The site on this Methanosphaera STAS domain-containing protein poses a mixed chemical problem. A largely hydrophobic loop runs into a helix bearing both acids and lysines, so a binder has to cover nonpolar surface while accommodating charges and exposed backbone close by. The binder here is an antibody Fv, with its heavy chain (HC) and light chain (LC) each numbered sequentially. Every structure and binding outcome below comes from computation, not from experiment.

Target sequence: MVKELEVVNIIPRILSIGEIAKELFKEINKISDNEIILNFKGVEYMCVSFAQEYGHQKKLSKKKITETNISKENENLLNLSKNLYIY

Starting design: VH: EVQLLESGGDLIQPGGSLRLSCAASGVTISSSYMSWVRQAPGKGLEWVSIIMLRGKTNYADSVKGRFTISRDNSKNTLYLQMHSLRAEDTAVYYCARLIYDGNKGVWGKGTTVTVSS VL: DIVMTQSPSFLSASVGDRVTITCRASQGIFDDLAWYQQKPGKAPKLLIQAASKLASGVPSRFSGSGSGTEFTLTISSLQPEDFATYYCQQVSLSTSTFGQGTKVEIK

Structure prediction before any mutation:
Amino acid sequence: MVKELEVVNIIPRILSIGEIAKELFKEINKISDNEIILNFKGVEYMCVSFAQEYGHQKKLSKKKITETNISKENENLLNLSKNLYIY
Amino acid sequence: EVQLLESGGDLIQPGGSLRLSCAASGVTISSSYMSWVRQAPGKGLEWVSIIMLRGKTNYADSVKGRFTISRDNSKNTLYLQMHSLRAEDTAVYYCARLIYDGNKGVWGKGTTVTVSS
Amino acid sequence: DIVMTQSPSFLSASVGDRVTITCRASQGIFDDLAWYQQKPGKAPKLLIQAASKLASGVPSRFSGSGSGTEFTLTISSLQPEDFATYYCQQVSLSTSTFGQGTKVEIK
Repeated sequence: MVKELEVVNIIPRILSIGEIAKELFKEINKISDNEIILNFKGVEYMCVSFAQEYGHQKKLSKKKITETNISKENENLLNLSKNLYIY
Repeated sequence: EVQLLESGGDLIQPGGSLRLSCAASGVTISSSYMSWVRQAPGKGLEWVSIIMLRGKTNYADSVKGRFTISRDNSKNTLYLQMHSLRAEDTAVYYCARLIYDGNKGVWGKGTTVTVSS
Repeated sequence: DIVMTQSPSFLSASVGDRVTITCRASQGIFDDLAWYQQKPGKAPKLLIQAASKLASGVPSRFSGSGSGTEFTLTISSLQPEDFATYYCQQVSLSTSTFGQGTKVEIK
């Protein structure tokens, strides 16, 4: 089954440290559904550290994760960060 | 508007115990990363403890085992329970929201703890 | 633990001056850095989060830059109300650390 989550119900609107991505994926991993839609509506800001950790956690996840309602700026940041993990 | 108001600071002897409170308004503390930060007289800021959105806690090494952060969501209040107090715990204690969610006023005014014979 | 070192510890400047404060982390911290202003007898106030994101209500003369181990807070035109002590913080959900502070005096 597919589950949709609004990320601002789980994490702050201003994503200002990478550890927030770890907290997000702890909640995702509790969900039994194999397909997760993460709705980024209301996210105002995403720092580089968050984007890098998000990409790392997404690669580790066994779930199919699809993002919706991401600003172009934040989508570009996620794309630039998904293949790089320096931390 | 977000407001944080600390209370419970006092003069206490070494080895004593105190419980600090932080009453919050304009923010739900269970949806924020809440922390305690202290400042000894004439010194800089020192992080003390944090409680995360799902209730996990972390502490500075200097207070680990002696201090406990907690919250009461029904009262929208953050606590710091302090035991085995030492002279070096003398400070102004602030509660603070570590991660801003676009709002102002994320530090309280502080409450003073003095540990002295 | 990560040590945060500010430079200078103290500076004196005139109204209108451009002021630069630096903060060095002993290890890479990405952009997980905040800047605070503290006036005597008052609680600290957040100026910058995520190294460069200006907090709500903070004047645009304040700016932050840097990533990794080197960070800068800049005040483009110092005002009389900017007399304060400034702190950087490595922001974390585990052990977090502050720099020792930079006191800015208005000449």

In the starting model, the HC meets target P12, R13, I17 and E27, while the LC covers target S16 through E19 and a patch around Y45 and S49. This design is the initial running best.

The first candidate combines HC Y33S, R54Y, I99V and D101Y, and is predicted to reduce affinity sharply. No reliable pose emerges. The swaps shrink the side chains resting on target P12 and I17, remove the charge paired with target E27, and replace an aspartate that hydrogen-bonds to the backbone of target R13. Their separate costs cannot be read from this combination.

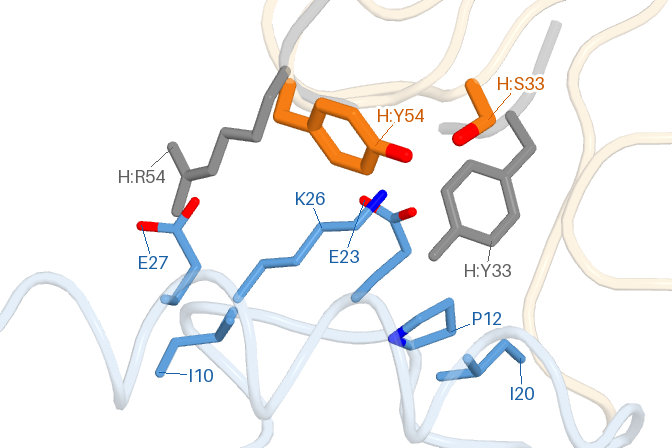
HC R54Y and Y33S, laid onto the earlier pose near target P12, E23 and E27, with old side chains gray, new ones orange and target residues blue. Throughout, dashed lines are the polar contacts of just the one model drawn; the description keeps to bonds found in a majority of the models.

If HC I99V is made alone, predicted binding is severely compromised. The isoleucine in CDR-H3 packs against target P12 and I17, whereas the valine variant cannot be placed with confidence. Valine is only one carbon smaller, which suggests that this hydrophobic contact needs the full reach of isoleucine.

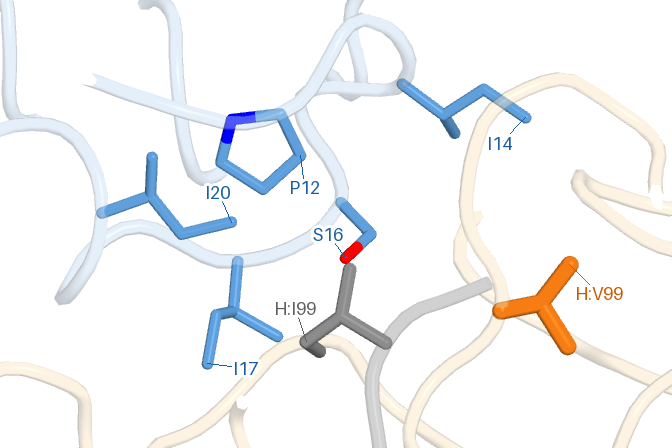
HC I99V beside target P12, I17 and I20.

Taken on its own, LC L93G appears in the model to disfavor binding strongly. The leucine in CDR-L3 lies against target I17 and E19, and its backbone hydrogen-bonds to E19. With glycine, no dependable pose is found. Losing the side chain probably both uncovers I17 and loosens the loop that presents that backbone.

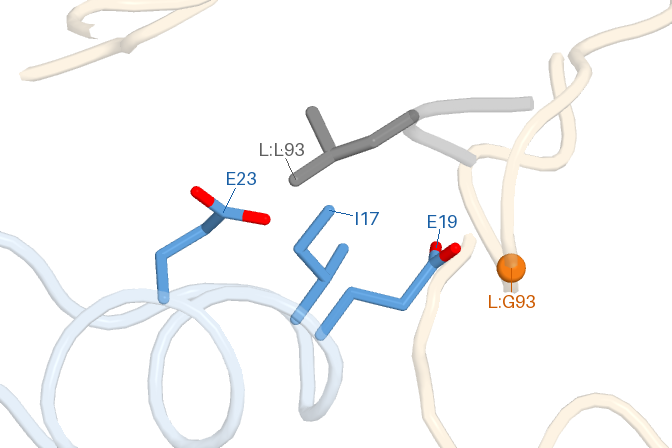
LC L93G, laid onto the earlier pose near target I17, E19 and E23.

Relative to the running best, LC F30L strengthens the predicted association. The phenylalanine in CDR-L1 touches target S49, Q52, I86 and Y87, while the leucine keeps only S49. The contacts do not explain the gain, though they suggest that reaching the target's C-terminus is dispensable. The swap is carried forward.

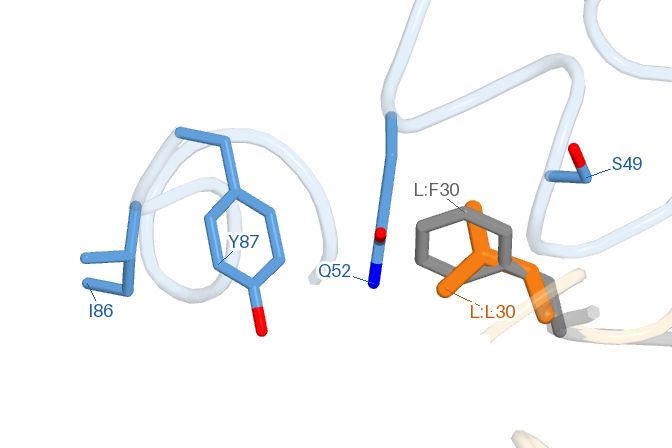
LC F30L with target S49, Q52, I86 and Y87.

The HC N103D variant shows better computed binding and becomes the running best. Neither side chain makes lasting contact with the target, and HC I99 loses a contact with target I20. An added negative charge might suit the neighborhood of target R13, but no direct interaction supports that reading.

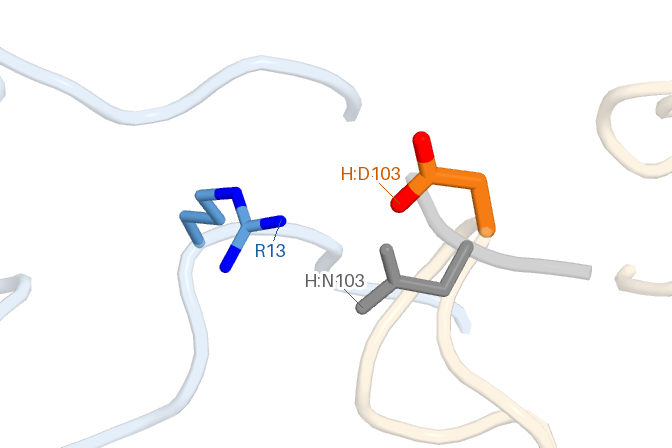
HC N103D and target R13.

Together, LC L30Y, D31T, A50F and S94N are predicted to lower affinity greatly. Tyrosine reaches target Y87, phenylalanine adds target I14 and C47, and asparagine, like the serine before it, only grazes target E19. Threonine, however, gives up the hydrogen bonds from LC D31 to the backbone of target V48 and S49, and LC D32 loses its bond to the backbone of target G18. Added packing plausibly fails to repay the lost polar anchoring, although no single swap can be blamed.

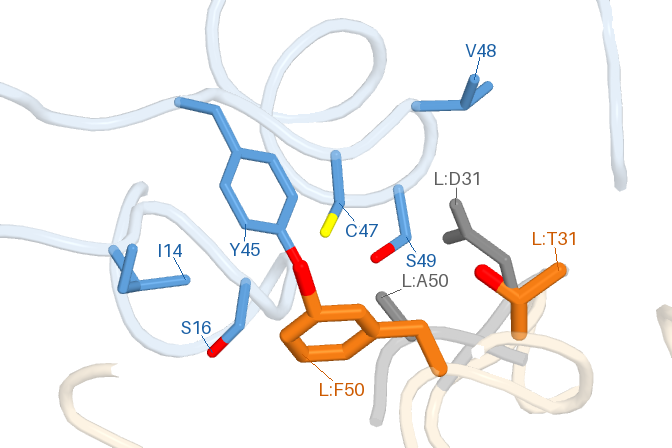
LC A50F and D31T among target I14, Y45, C47, V48 and S49.

With LC S94T, predicted binding is essentially untouched. Threonine hydrogen-bonds to target E19, which serine only brushes, and LC L30 picks up target Q52. E19 already has partners in LC S92 and L93, so another may add little. The running best stands.

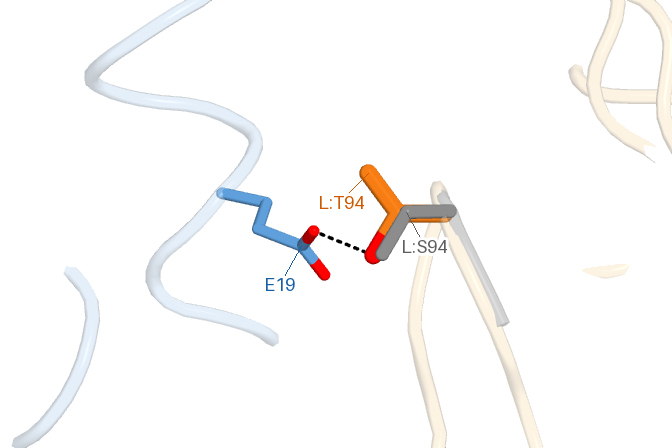
LC S94T next to target E19.

By itself, LC S92Q appears to disfavor modelled binding heavily. Serine hydrogen-bonds to target E19, whereas glutamine makes only glancing contact with I17 and E19. A new backbone bond from LC S94 to E19 does not compensate. The longer side chain probably cannot place its donor where the short hydroxyl sits.

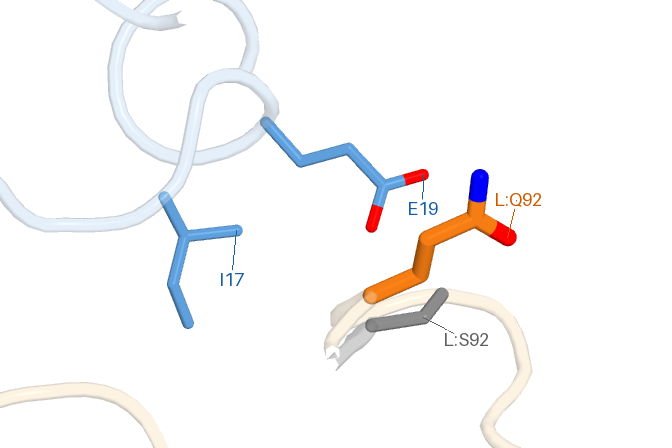
LC S92Q with target I17 and E19.

Applied to the current running best, HC I99V greatly weakens the predicted association, again leaving no credible pose. In this background the isoleucine only skims target S16, so its contacts do not explain the loss. It may also help hold CDR-H3 in shape.

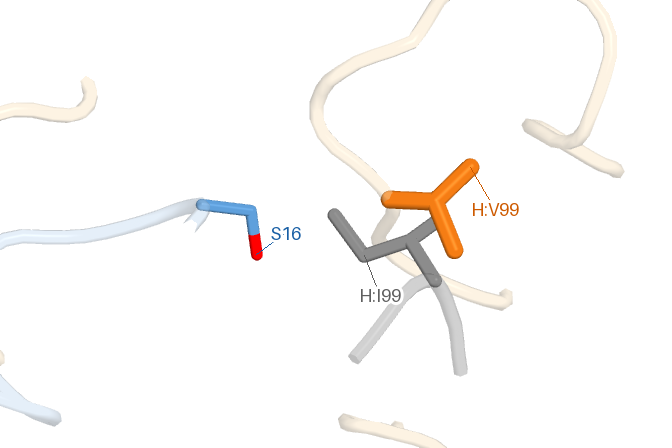
HC I99V near target S16.

The candidate joining HC M52T with LC K53F, S94T and T95S shows better predicted binding, and all these swaps enter the running best. Phenylalanine packs on target I14 and Y45 as lysine did, and a ring may suit that nonpolar patch better. LC T94 bonds to target E19, HC position 52 still just brushes target E23, and LC position 95 has no steady contact. Elsewhere, HC Y33 gains target E23, and HC R54 settles against the like-charged target K26. S94T was neutral alone and the others are not isolated, so the credit belongs to the set.

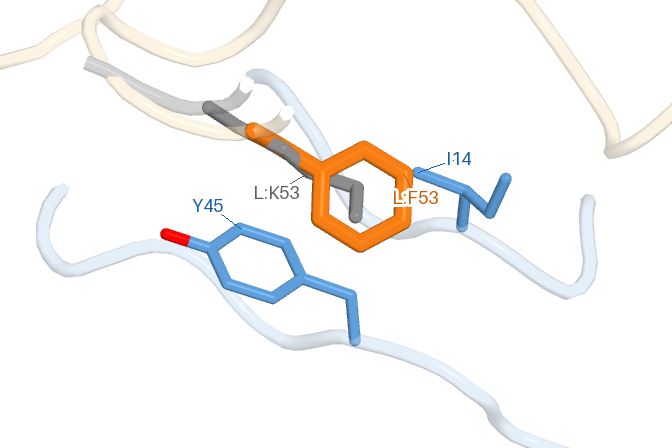
LC K53F against target I14 and Y45.

Combining HC L53I and R54Y with LC L93I and T94P is a strongly affinity-reducing change in the model. Tyrosine packs on target E23 and E27 and ends the like-charge crowding with target K26 and K30, but forfeits the E27 salt bridge. HC I53 loses the leucine's faint contacts. LC positions 92, 93 and 94 all lose their hydrogen bonds to target E19, perhaps because proline and a branched neighbor reshape CDR-L3. Either polar loss could account for the result.

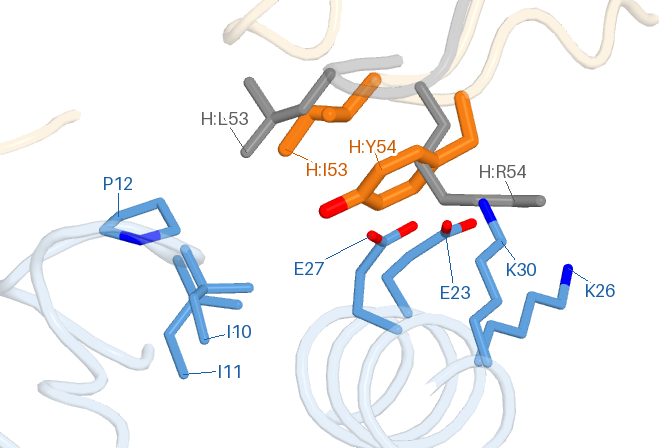
HC R54Y and L53I near target I11, P12, E23, K26, E27 and K30.

If LC S52K is made, predicted binding stays about the same, and the swap is not kept. Both side chains only graze target Y45, so the lysine probably extends into solvent at the rim of the interface.

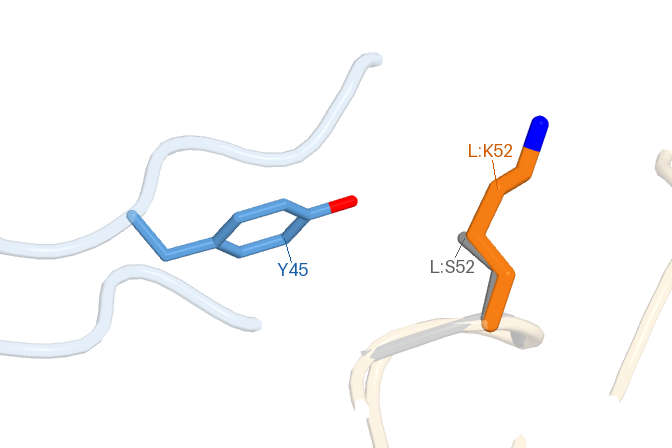
LC S52K beside target Y45.

On its own, HC D101E appears binding-neutral in the model. The aspartate forms a salt bridge with target R13 and hydrogen bonds involving R13 and the backbone of I14, while glutamate retains only packing on target P12. The contacts do not explain this tolerance, though the conserved charge may help. Aspartate stays.

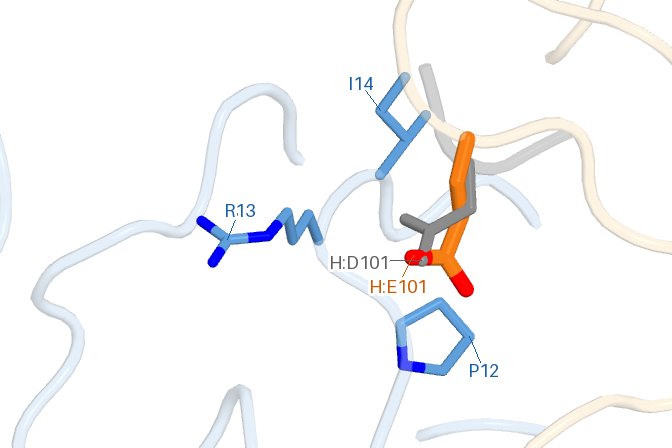
HC D101E with target P12, R13 and I14.

Against the running best, HC Y33K with LC D31I, D32L and A50Y weakens the predicted association drastically, and no trustworthy pose results. The swaps remove a ring lying on target P12, I20 and E23, and add bulk against target S16 and Y45. They also replace both CDR-L1 aspartates with side chains unable to hydrogen-bond to target G18, V48 or S49. Each is a plausible contributor.

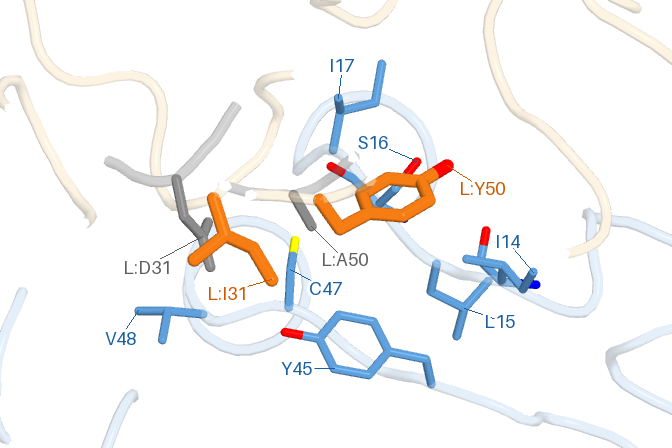
LC D31I and A50Y, laid onto the earlier pose near target S16, Y45, C47 and V48.

The variant with HC G102K and LC A50Y, F53L and S92R shows far poorer predicted binding and no settled pose. Lysine puts a positive charge near target R13, tyrosine may crowd target S16 and Y45, and leucine removes the ring on target I14 and Y45. Arginine complements target E19 in charge but may be too long, as glutamine seemed to be.

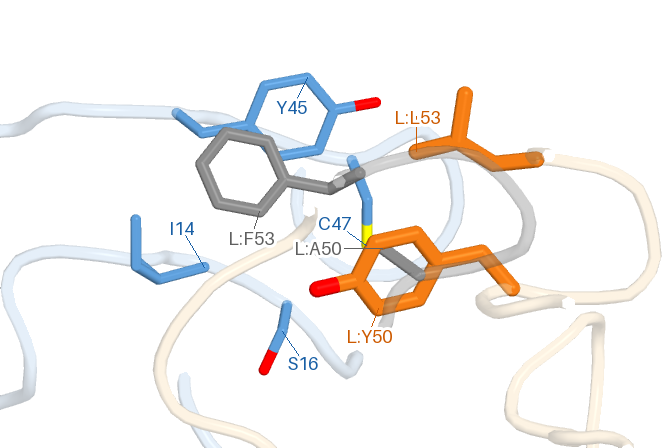
LC A50Y and F53L among target I14, S16, Y45 and C47.

HC R54Y with LC D32N, A50E and S92T is predicted to cut affinity steeply, and the complex cannot be modelled with confidence. The swaps remove the charge paired with target E27, neutralize the aspartate bonded to target G18 and S49, put an acid against target Y45, and branch the serine serving target E19. Some look conservative, but none is tested separately.

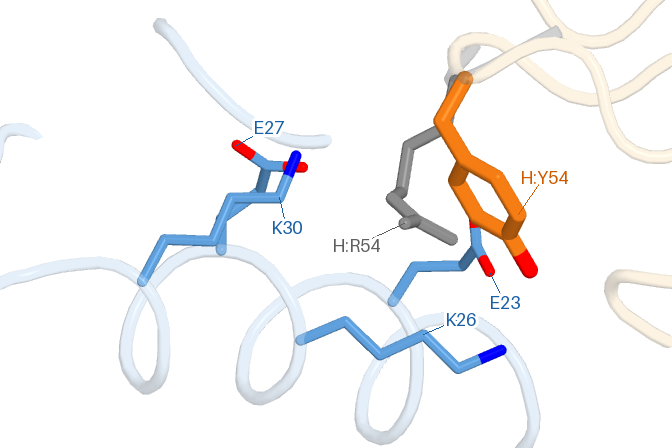
HC R54Y, laid onto the earlier pose near target E23, K26, E27 and K30.

The overall best design carries HC M52T and N103D with LC F30L, K53F, S94T and T95S. It is predicted to bind far better than the start, with a confidently modelled interface.

Final design: VH: EVQLLESGGDLIQPGGSLRLSCAASGVTISSSYMSWVRQAPGKGLEWVSIITLRGKTNYADSVKGRFTISRDNSKNTLYLQMHSLRAEDTAVYYCARLIYDGDKGVWGKGTTVTVSS VL: DIVMTQSPSFLSASVGDRVTITCRASQGILDDLAWYQQKPGKAPKLLIQAASFLASGVPSRFSGSGSGTEFTLTISSLQPEDFATYYCQQVSLTSSTFGQGTKVEIK

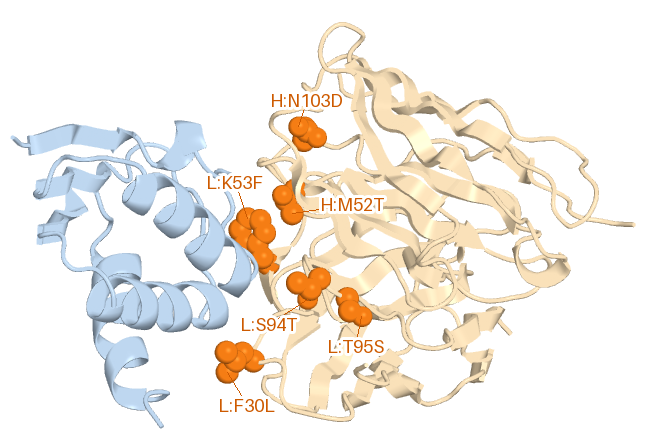
The whole final complex, with the target pale blue, the binder pale orange and side chains that differ from the start as orange spheres.

The predictions favor a binder that covers target P12, I17 and I20 with well-fitted hydrophobic side chains and serves target E19 with a short hydroxyl. The clearest requirements, each backed by a single swap, are isoleucine at HC 99, leucine at LC 93 and serine at LC 92. Leucine is preferred to phenylalanine at LC 30, and aspartate to asparagine at HC 103.

On the weaker evidence of combined swaps, the predictions favor aspartates at LC 31 and 32 for the target backbone at G18, V48 and S49, tyrosine at HC 33 over target P12, and arginine at HC 54 for target E27. They also support a small residue at LC 50 and accommodate phenylalanine at LC 53 on target I14 and Y45. LC 52 tolerates lysine, and HC 101 accepts either acid. The changes to avoid are trimming the central hydrophobic side chains, lengthening LC 92, and trading the CDR-L1 or E19 hydrogen bonds for extra bulk.